Designing an antibody Fv against a FeoA-like protein

The target is a ferrous iron transporter FeoA-like domain-containing protein from Bacillota, or possibly one domain of it. Its binding site spans helices, strands and loops.

Target sequence: MEQKMIPLSRVPEGRAARVVRLLTTGEMRRRLQDIGLIQGTKIECLQKSPAGDPVAYYVRGAVIALRSEDSDHIMVQYA

Starting Fv: VH: EVQLVQSGAEVKKPGESLKISCKGSGYNFTDHWLGWVRQMPGKGLEWMGIILPGDGDTRYSPSFQGQVTISADKSISTAYLQWSSLKASDTAMYYCARLEVKSAYDIYFDYWGQGTLVTVSS VL: QSVLTQPPSVSGAPGQRVTISCTGSSSNIGGGSDVHWYQQLPGTAPKLLIYGNNKRPSGVPDRFSGSKSGTSASLAITGLQSEDEADYYCQSFDSSTNSEVFGGGTKLTVL

Predicted complex (target, then binder):
């Protein structure tokens, strides 16, 4: 389980993980890299909206919101 | 219209280097992951690794880490698979294939090159 | 031995139905990874046959279908034809090795 690579979108509220790889492409990939969402970065799932999407994440001291269409492309491992 | 065209068959001796190519056309080459797959004679398919040509982000299967180099030249829409010192056990058919990524758990190879046969013998 | 296990061979007569199993584990199929299938006709490159467990790309006849249950997946071929004689591979993501993995392949013989 602890070495299992999963999509960020499957991380439950209150759980933290580390980014393993971005599978995003194009401009979204560039934007995510620019905010420091790169290999090794710790990311915590703070709160899912009532519909389950979008989801707030804590990354490097900031809170960002991601929809599943983006977080499905972010592979993480539990720390 | 998506096409992956690979370089021609190679006959090599053990210890020689080799770089084979895969040229993509009909799609945005820099925005799609591309993978390499080995098929030894009479055997099944083995995933070797993947690259995103746009920034060179590369990941290898554990079985192939340190054994080959995957690279790309996005200016000519071409990916490469490379050995520094071939072994007889490298004799195989090598395919490049484009990846379609629907999610981290839903990745598949939607278009394949024709293959490059590499024969390594003394 | 492959992470995804397929029977080495299956056979059927023209017009019959055959199935090809793909057995994985909780680290791949059982963990929510989708299963994809490829057809490799003799002397040719593999071709995508089924993706996302049960979806057909354009140009693949509806007599090919896929399903997934538990830790296993199945490819079904109905109305078997001589041109279906090929090798068939399943593929999924395996979280224990963090790798794309193929099944060992199944040779389909049409009798």
């Amino acid at each position: 389980m602890e070495q299992k690579m999963i999509p960020l979108s499957r991380v439950p509220e209150g759980r933290a993980a580390r980014v393993v790889r971005l599978l995003t492409t194009g401009e979204m990939r560039r934007r995510l890299q620019d905010i420091g969402l790169i290999q090794g970065t710790k990311i915590e799932c703070l709160q899912k909206s009532p519909a389950g999407d979008p989801v707030a994440y804590y990354v490097r001291g900031a809170v960002i919101a991601l929809r599943s269409e983006d977080s499905d492309h972010i592979m993480v491992q539990y720390a | 219209e998506v096409q992956l065209v690979q370089s021609g068959a190679e006959v090599k001796k053990p210890g020689e280097s080799l770089k084979i190519s895969c040229k993509g056309s009909g799609y945005n080459f820099t925005d799609h992951w591309l993978g390499w797959v080995r098929q030894m004679p009479g055997k099944g398919l083995e995933w070797m690794g993947i690259i995103l040509p746009g920034d060179g982000d590369t990941r290898y299967s554990p079985s192939f880490q340190g054994q080959v180099t995957i690279s790309a030249d996005k200016s000519i829409s071409t990916a490469y698979l490379q050995w520094s010192s071939l072994k007889a056990s490298d004799t195989a058919m090598y395919y490049c294939a484009r990846l379609e990524v629907k999610s981290a758990y839903d990745i598949y190879f939607d278009y394949w090159g024709q293959g490059t046969l590499v024969t390594v013998s003394s | 031995q492959s992470v995804l296990t397929q029977p080495p061979s299956v056979s059927g007569a023209p017009g019959q139905r055959v199935t090809i199993s793909c057995t994985g584990s909780s680290s791949n199929i059982g963990g929510g990874s989708d299963v994809h299938w490829y057809q490799q006709l003799p002397g040719t490159a593999p071709k995508l046959l089924i993706y996302g467990n049960n979806k057909r790309p354009s140009g693949v006849p509806d007599r090919f279908s896929g399903s997934k249950s538990g830790t296993s997946a199945s490819l079904a071929i109905t109305g078997l034809q001589s041109e279906d004689e090929a090798d068939y591979y399943c593929q999924s993501f395996d979280s224990s090795t963090n790798s794309e993995v193929f099944g060992g392949g199944t040779k389909l013989t049409v009798l």

The site mixes hydrophobic residues (Met5, Pro7, Leu23, Met75) with basic ones (Lys4, Arg10, Arg21, Arg29), alongside Thr25, Asp72 and His73. Target residues carry no prefix, while H: and L: mark the binder's heavy and light chains, each numbered sequentially. All structures and binding effects here are predicted by computation, and none has been measured. Each variant is made from, and compared with, the working design, which is the best so far.

1. What happens when the starting Fv takes H:Trp33 to Phe and H:Arg59 to Ser? Prediction: the variant scores above the start and becomes the working design. H:Phe33 gives up the tryptophan's hydrogen bond to the Leu23 backbone, but rests against both Leu23 and Thr25. H:Arg59 held a positive charge close to Arg21, whereas serine hydrogen-bonds to it. Relief of that repulsion plausibly helps, though the two effects cannot be separated.

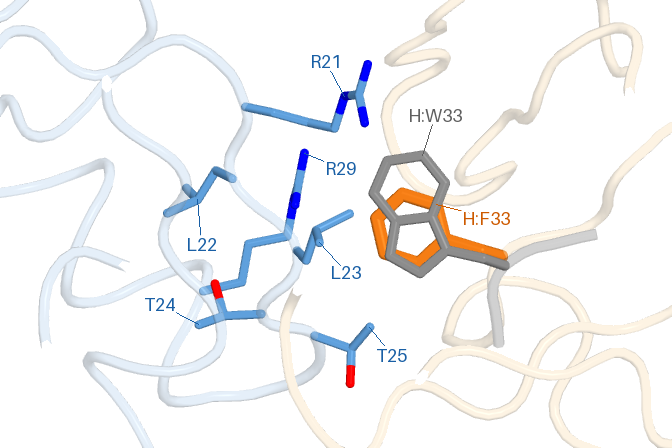
H:Trp33 to Phe, with the old side chain gray, the new one orange, and target residues including Leu23 and Thr25 blue. Each close-up shows one of several predicted models, with close polar atoms joined by dashes; only those that persist from model to model count as bonds in the text.

2. How do H:Leu52 to Gln and L:Phe93 to Ser affect binding? Predicted contacts aside, does the variant rise or fall? Prediction: it scores far below the working design and is dropped. H:Gln52 keeps the leucine's contact with Arg29 but not with Thr25, and L:Ser93 leaves Met75 without its aromatic partner. H:Tyr105 also loses its hold on Ile6 and the Met5 backbone. Lost nonpolar packing probably outweighs the backbone hydrogen bonds gained elsewhere.

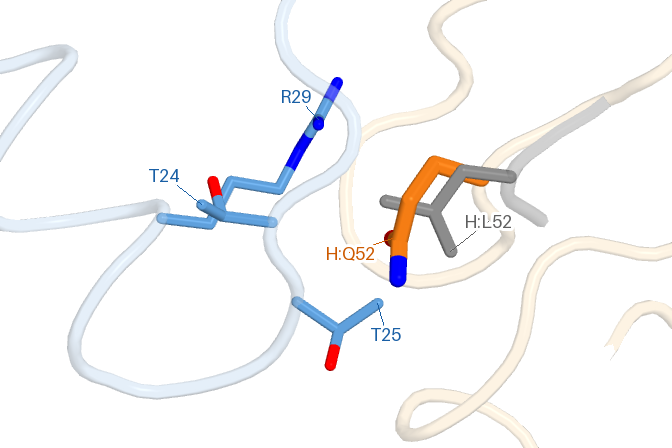
H:Leu52 to Gln, beside target Thr24, Thr25 and Arg29.

3. What follows from H:Phe33 to Arg with L:Phe93 to Trp? Prediction: the pair is expected to destabilize the complex greatly, so both phenylalanines stay. No reliable binding arrangement emerges, and contacts therefore cannot explain the result. An arginine near Leu23 and Arg29 seems a poor chemical match, but that is conjecture.

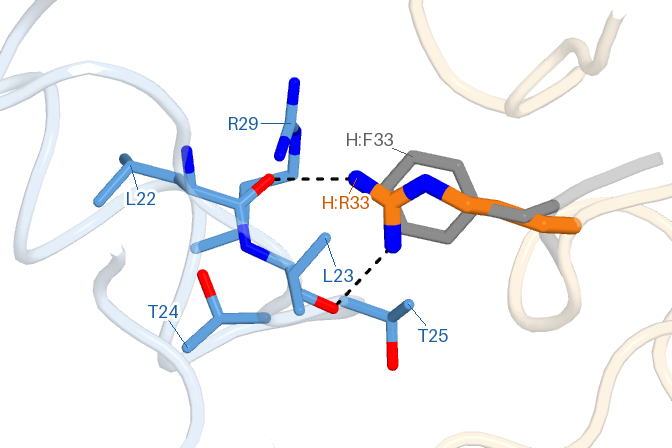
H:Phe33 to Arg, near target Leu23, Thr25 and Arg29.

4. How does a variant with H:Leu52 to Phe and L:Gly32 to Asp fare? Prediction: it is predicted to bind more tightly, and both edits are carried forward. H:Phe52 covers Thr25 and Arg29 as leucine did, but offers a broader, flatter surface. L:Asp32 forms a salt bridge with Arg10, which glycine only grazed. Elsewhere, H:Asp31 gains a hydrogen bond to the Gly26 backbone. The ring, the charge pair or both could account for the gain.

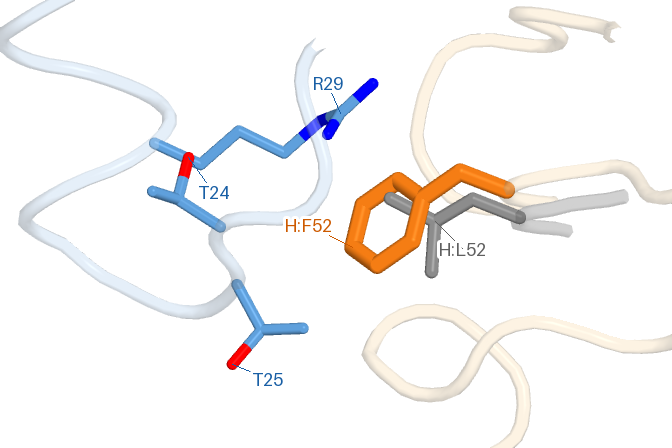
H:Leu52 to Phe, with target Thr24, Thr25 and Arg29.

5. What is the effect of H:Phe33 to Ile plus L:Asp32 to Gln? Prediction: computed affinity decreases sharply, and neither edit is kept. H:Ile33 scarcely reaches Leu23 and Thr25, where the ring lay against both. Neutral L:Gln32 turns the salt bridge with Arg10 into a hydrogen bond, and H:Phe52 shifts from Thr25 to Leu23. Packing and charge attraction appear to suffer together.

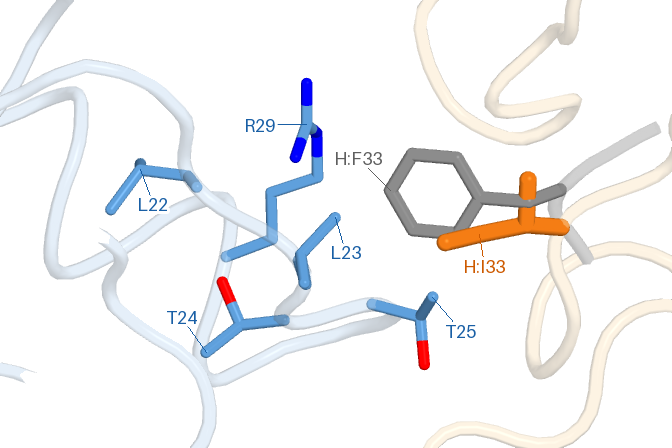
H:Phe33 to Ile, near target Leu23, Thr25 and Arg29.

6. What comes of combining H:Ile107 to Gln, L:Gly31 to Asp and L:Ser99 to Asp? Prediction: together they are predicted to improve binding, and all three enter the working design. Where glycine had no lasting contact, L:Asp31 forms salt bridges with Lys4 and Arg10 and a backbone hydrogen bond to Arg10. Its neighbor L:Asp32 gives up its own bridge to Arg10. H:Gln107 only brushes Leu23 and Met75, and L:Asp99, like the serine, has no stable target partner. The double bridge is the likeliest contributor, although it is not tested alone.

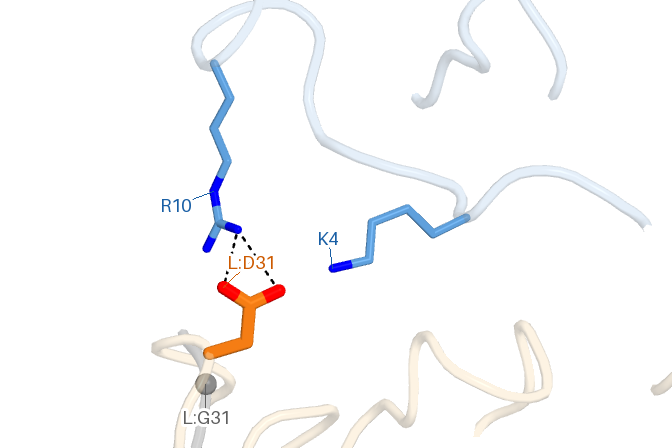
L:Gly31 to Asp, with target Lys4 and Arg10.

7. Where do H:Ser59 to Gln, H:Val101 to His and L:Phe93 to Trp leave the design? Prediction: the variant scores below the working design and is set aside. H:Gln59 adds a hydrogen bond to Arg21. H:His101 keeps the valine's packing on Leu23 and His73 and hydrogen-bonds to both, while L:Trp93 reaches Met5 as well as Met75. These gains do not explain the decline. H:Ala104 does come away from Pro7, so the added bulk may disturb the fit nearby.

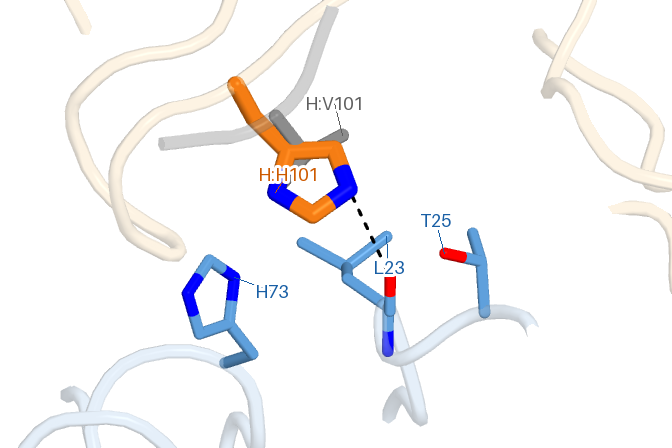
H:Val101 to His, among target Leu23, Thr25 and His73.

8. What results from H:Phe52 to Met and H:Ser59 to Asn? Prediction: modelled affinity is about unchanged, and the working design stays as it is. H:Met52 lies against Thr25 and Arg29 as the ring did, and H:Asn59 preserves the contact with Arg21. A flexible nonpolar side chain can apparently stand in for H:Phe52, at least in this pairing.

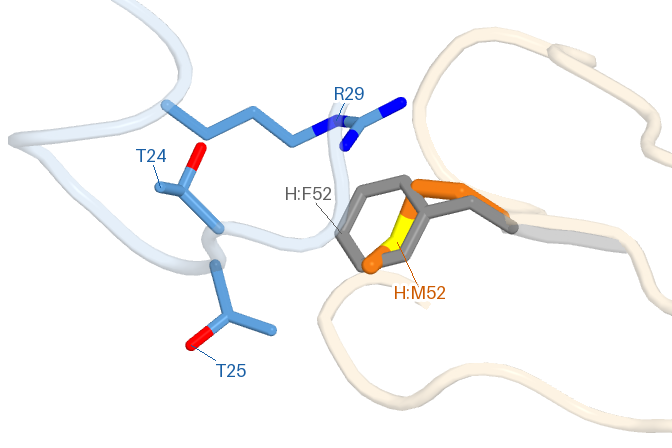
H:Phe52 to Met, beside target Thr24, Thr25 and Arg29.

9. How does the complex respond to L:Asp32 to Thr and L:Phe93 to Asn? Prediction: the edits are predicted to destabilize it strongly and are discarded. L:Thr32 skims Arg10 much as the aspartate does by this stage. L:Asn93, however, loses Met75, and the contacts of H:Ser103 with Asp72 and of H:Tyr105 with the Met5 backbone also disappear. As in variant 2, removing the ring may unsettle the adjacent heavy-chain loop.

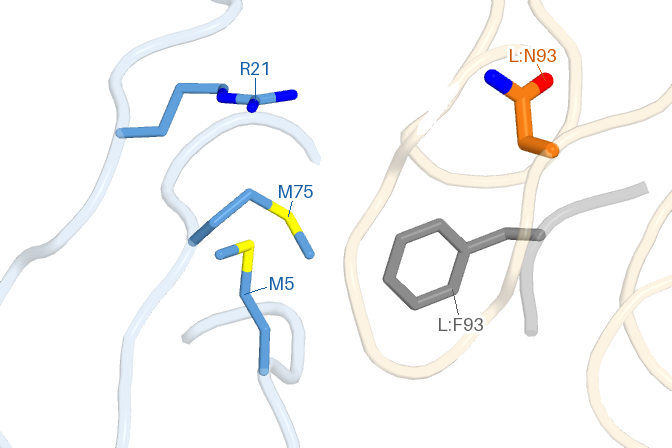
L:Phe93 to Asn, with target Met5, Arg21 and Met75.

10. What do H:Ser103 to Leu and L:Asp31 to Glu do? Prediction: this variant is expected to bind much more weakly and is not retained. H:Leu103 hardly meets Asp72, against which serine sat closely. L:Glu31 still pairs with Lys4 but loses both the salt bridge and the backbone hydrogen bond to Arg10. The charge is the same, so side-chain length seems to matter, though placing leucine beside an acid may also be costly.

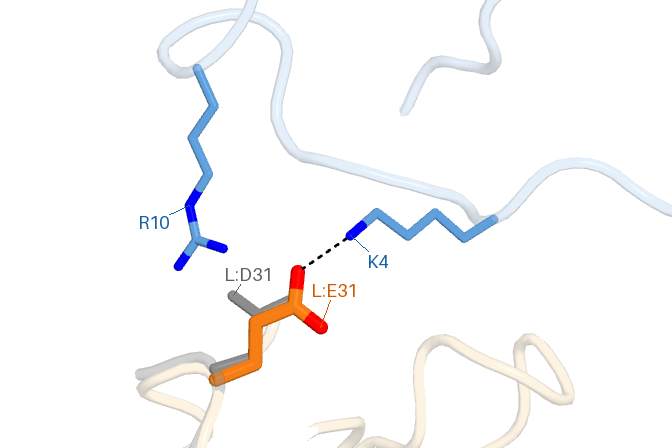
L:Asp31 to Glu, with target Lys4 and Arg10.

11. How does pairing H:Asp31 to Ser with H:Phe52 to Ile turn out? Prediction: it scores far below the working design, which stands. H:Ser31 loses the aspartate's hydrogen bond to the Gly26 backbone and only grazes Thr25. H:Ile52 still meets Thr25 and Arg29, but H:Lys102 loses its backbone hydrogen bond to His73. The missing bonds, or a poorer fit of the branched isoleucine, could be responsible.

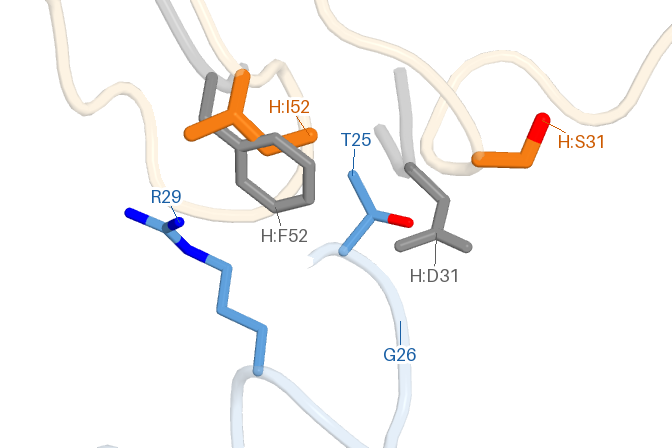
H:Phe52 to Ile and H:Asp31 to Ser, near target Thr25, Gly26 and Arg29.

12. What about H:Phe52 to Tyr with L:Phe93 to Val? Prediction: the pair is predicted to impair binding severely and is left behind. H:Tyr52 retains the ring's packing and hydrogen-bonds to the Gly26 backbone, while H:Asp31 trades its own bond there for a salt bridge with Arg30. L:Val93 falls short of Met75, and H:Val101 no longer packs against His73. Hydrophobic character without enough reach seems insufficient to replace L:Phe93.

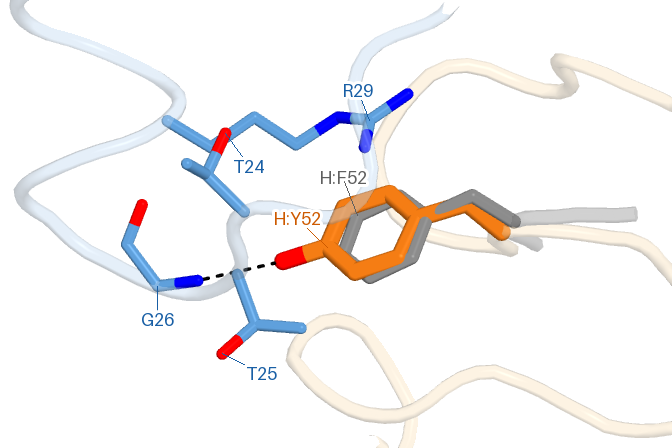
H:Phe52 to Tyr, beside target Thr25, Gly26 and Arg29.

13. How do H:Phe52 to Trp and H:Ser103 to Asn compare with the working design? Prediction: computed affinity decreases steeply, so neither is adopted. H:Trp52 still contacts Thr25 and Arg29, and H:Asn103 still contacts Asp72. The only evident loss is the bond from H:Asp31 to the Gly26 backbone. Both new side chains are larger and may crowd the interface, but the contacts do not fully explain so large a drop.

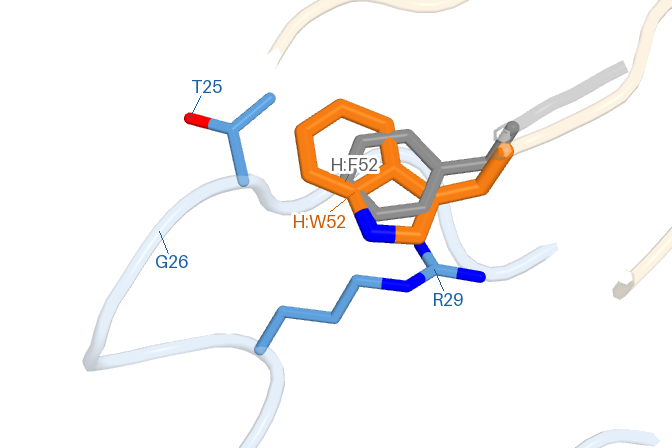
H:Phe52 to Trp, with target Thr25, Gly26 and Arg29.

14. What is the outcome of H:Phe33 to Trp together with L:Asn98 to Asp? Prediction: the variant is predicted to bind far more weakly and is dropped. Tryptophan regains its bond to the Leu23 backbone at the expense of Thr25. L:Asp98 stays against Met5 but loses the asparagine's contact with Lys4 and its hydrogen bonds to the Gln3 and Met5 backbones. An amide can donate hydrogen bonds and a carboxylate cannot, which may explain part of the loss.

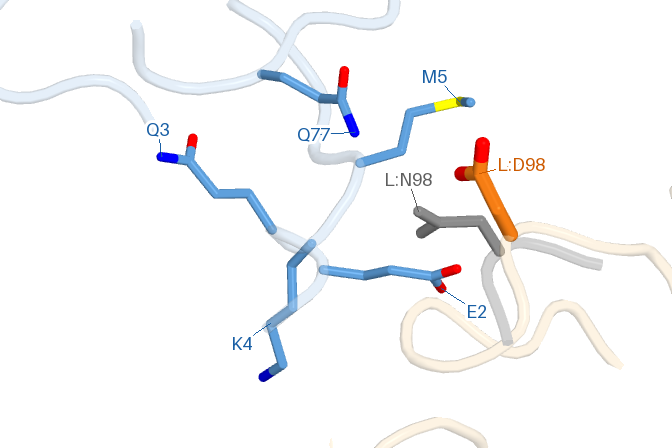
L:Asn98 to Asp, near target Gln3, Lys4 and Met5.

15. What follows from H:Tyr105 to Ile and L:Ser95 to Gly? Prediction: the variant scores about level with the working design and does not replace it. H:Ile105 keeps Pro7 but gives up Ile6, Arg10 and the hydrogen bond to the Met5 backbone. L:Gly95 retains little of the serine's contact with Lys4. New packing of H:Gln107 against Leu23 may compensate, or the lost contacts may simply contribute little.

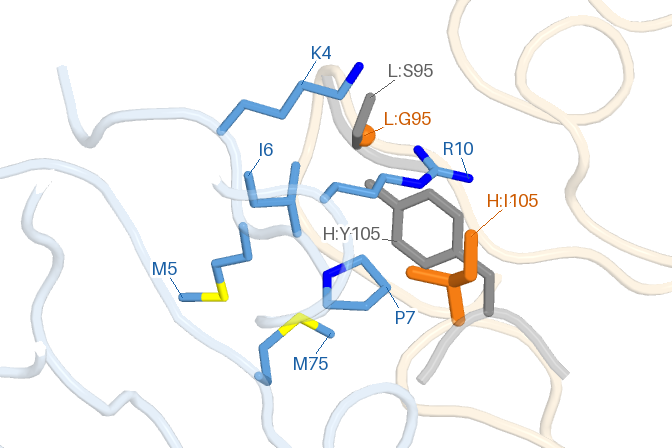
H:Tyr105 to Ile and L:Ser95 to Gly, with target Lys4, Met5, Ile6, Pro7 and Arg10.

16. What happens with H:Phe33 to Trp, H:Asp57 to Gly and L:Asn98 to Arg? Prediction: the edits are expected to impair binding greatly, and none is kept. H:Trp33 again bonds to the Leu23 backbone and leaves Thr25, this time touching Arg29. H:Gly57 forfeits the salt bridge with Arg29. L:Arg98 gains a salt bridge with Glu2 but loses the bond to the Met5 backbone. H:Val101, H:Ser103 and H:Tyr105 each lose a contact too, and the gains apparently cannot offset such widespread losses.

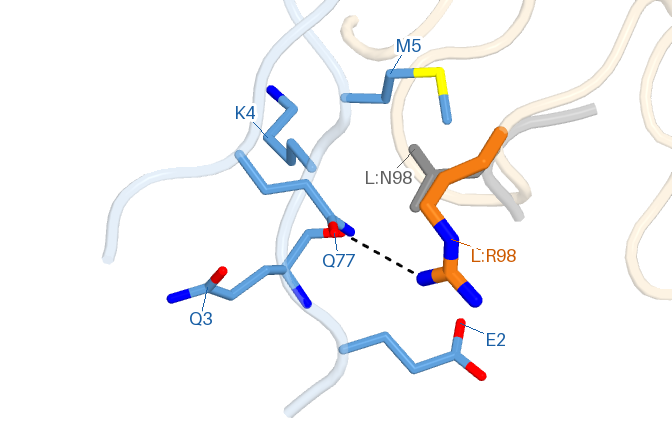
L:Asn98 to Arg, near target Glu2, Gln3 and Met5.

The best design overall is variant 6, which is predicted to bind far more tightly than the start, with a confidently modelled interface. It carries H:Trp33 to Phe, H:Leu52 to Phe, H:Arg59 to Ser, H:Ile107 to Gln, L:Gly31 to Asp, L:Gly32 to Asp and L:Ser99 to Asp.

Final Fv: VH: EVQLVQSGAEVKKPGESLKISCKGSGYNFTDHFLGWVRQMPGKGLEWMGIIFPGDGDTSYSPSFQGQVTISADKSISTAYLQWSSLKASDTAMYYCARLEVKSAYDQYFDYWGQGTLVTVSS VL: QSVLTQPPSVSGAPGQRVTISCTGSSSNIGDDSDVHWYQQLPGTAPKLLIYGNNKRPSGVPDRFSGSKSGTSASLAITGLQSEDEADYYCQSFDSSTNDEVFGGGTKLTVL

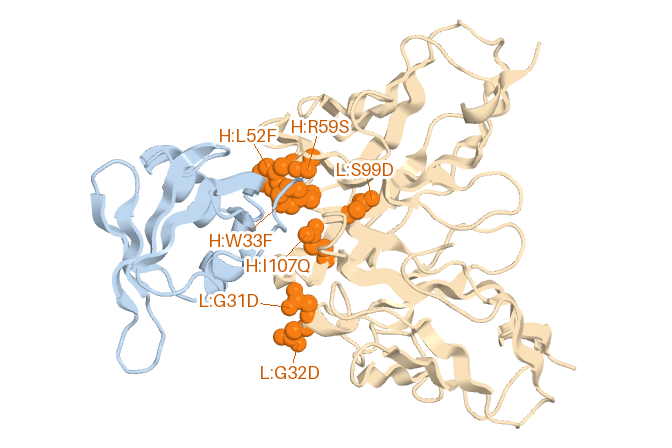
The whole final complex, with the target pale blue, the binder pale orange and side chains that differ from the start as orange spheres.

Because every variant combines edits, preferences at single positions are inferences. The predictions favor acids facing the target's basic residues: L:Asp31 at Lys4 and Arg10, and H:Asp55 and H:Asp57 at Arg29. Beside Arg21 they favor a small neutral residue such as H:Ser59, with asparagine tolerated.

They also favor well-fitted nonpolar side chains: H:Phe33 on Leu23 and Thr25, L:Phe93 on Met75, and H:Phe52 or methionine on Thr25 and Arg29. H:Asp31 and L:Asn98 supply hydrogen bonds to the target backbone, while compact H:Val101, H:Ser103 and H:Ala104 fit along Asp72 and His73. H:Tyr105 and L:Ser95 appear more forgiving.

The predictions argue against placing positive charge beside Arg21, replacing H:Phe33 or L:Phe93 with either smaller or larger residues, lengthening L:Asp31, and enlarging H:Val101 or H:Ser103. Extra contacts are no assurance of a predicted gain when they disturb the fit already in place.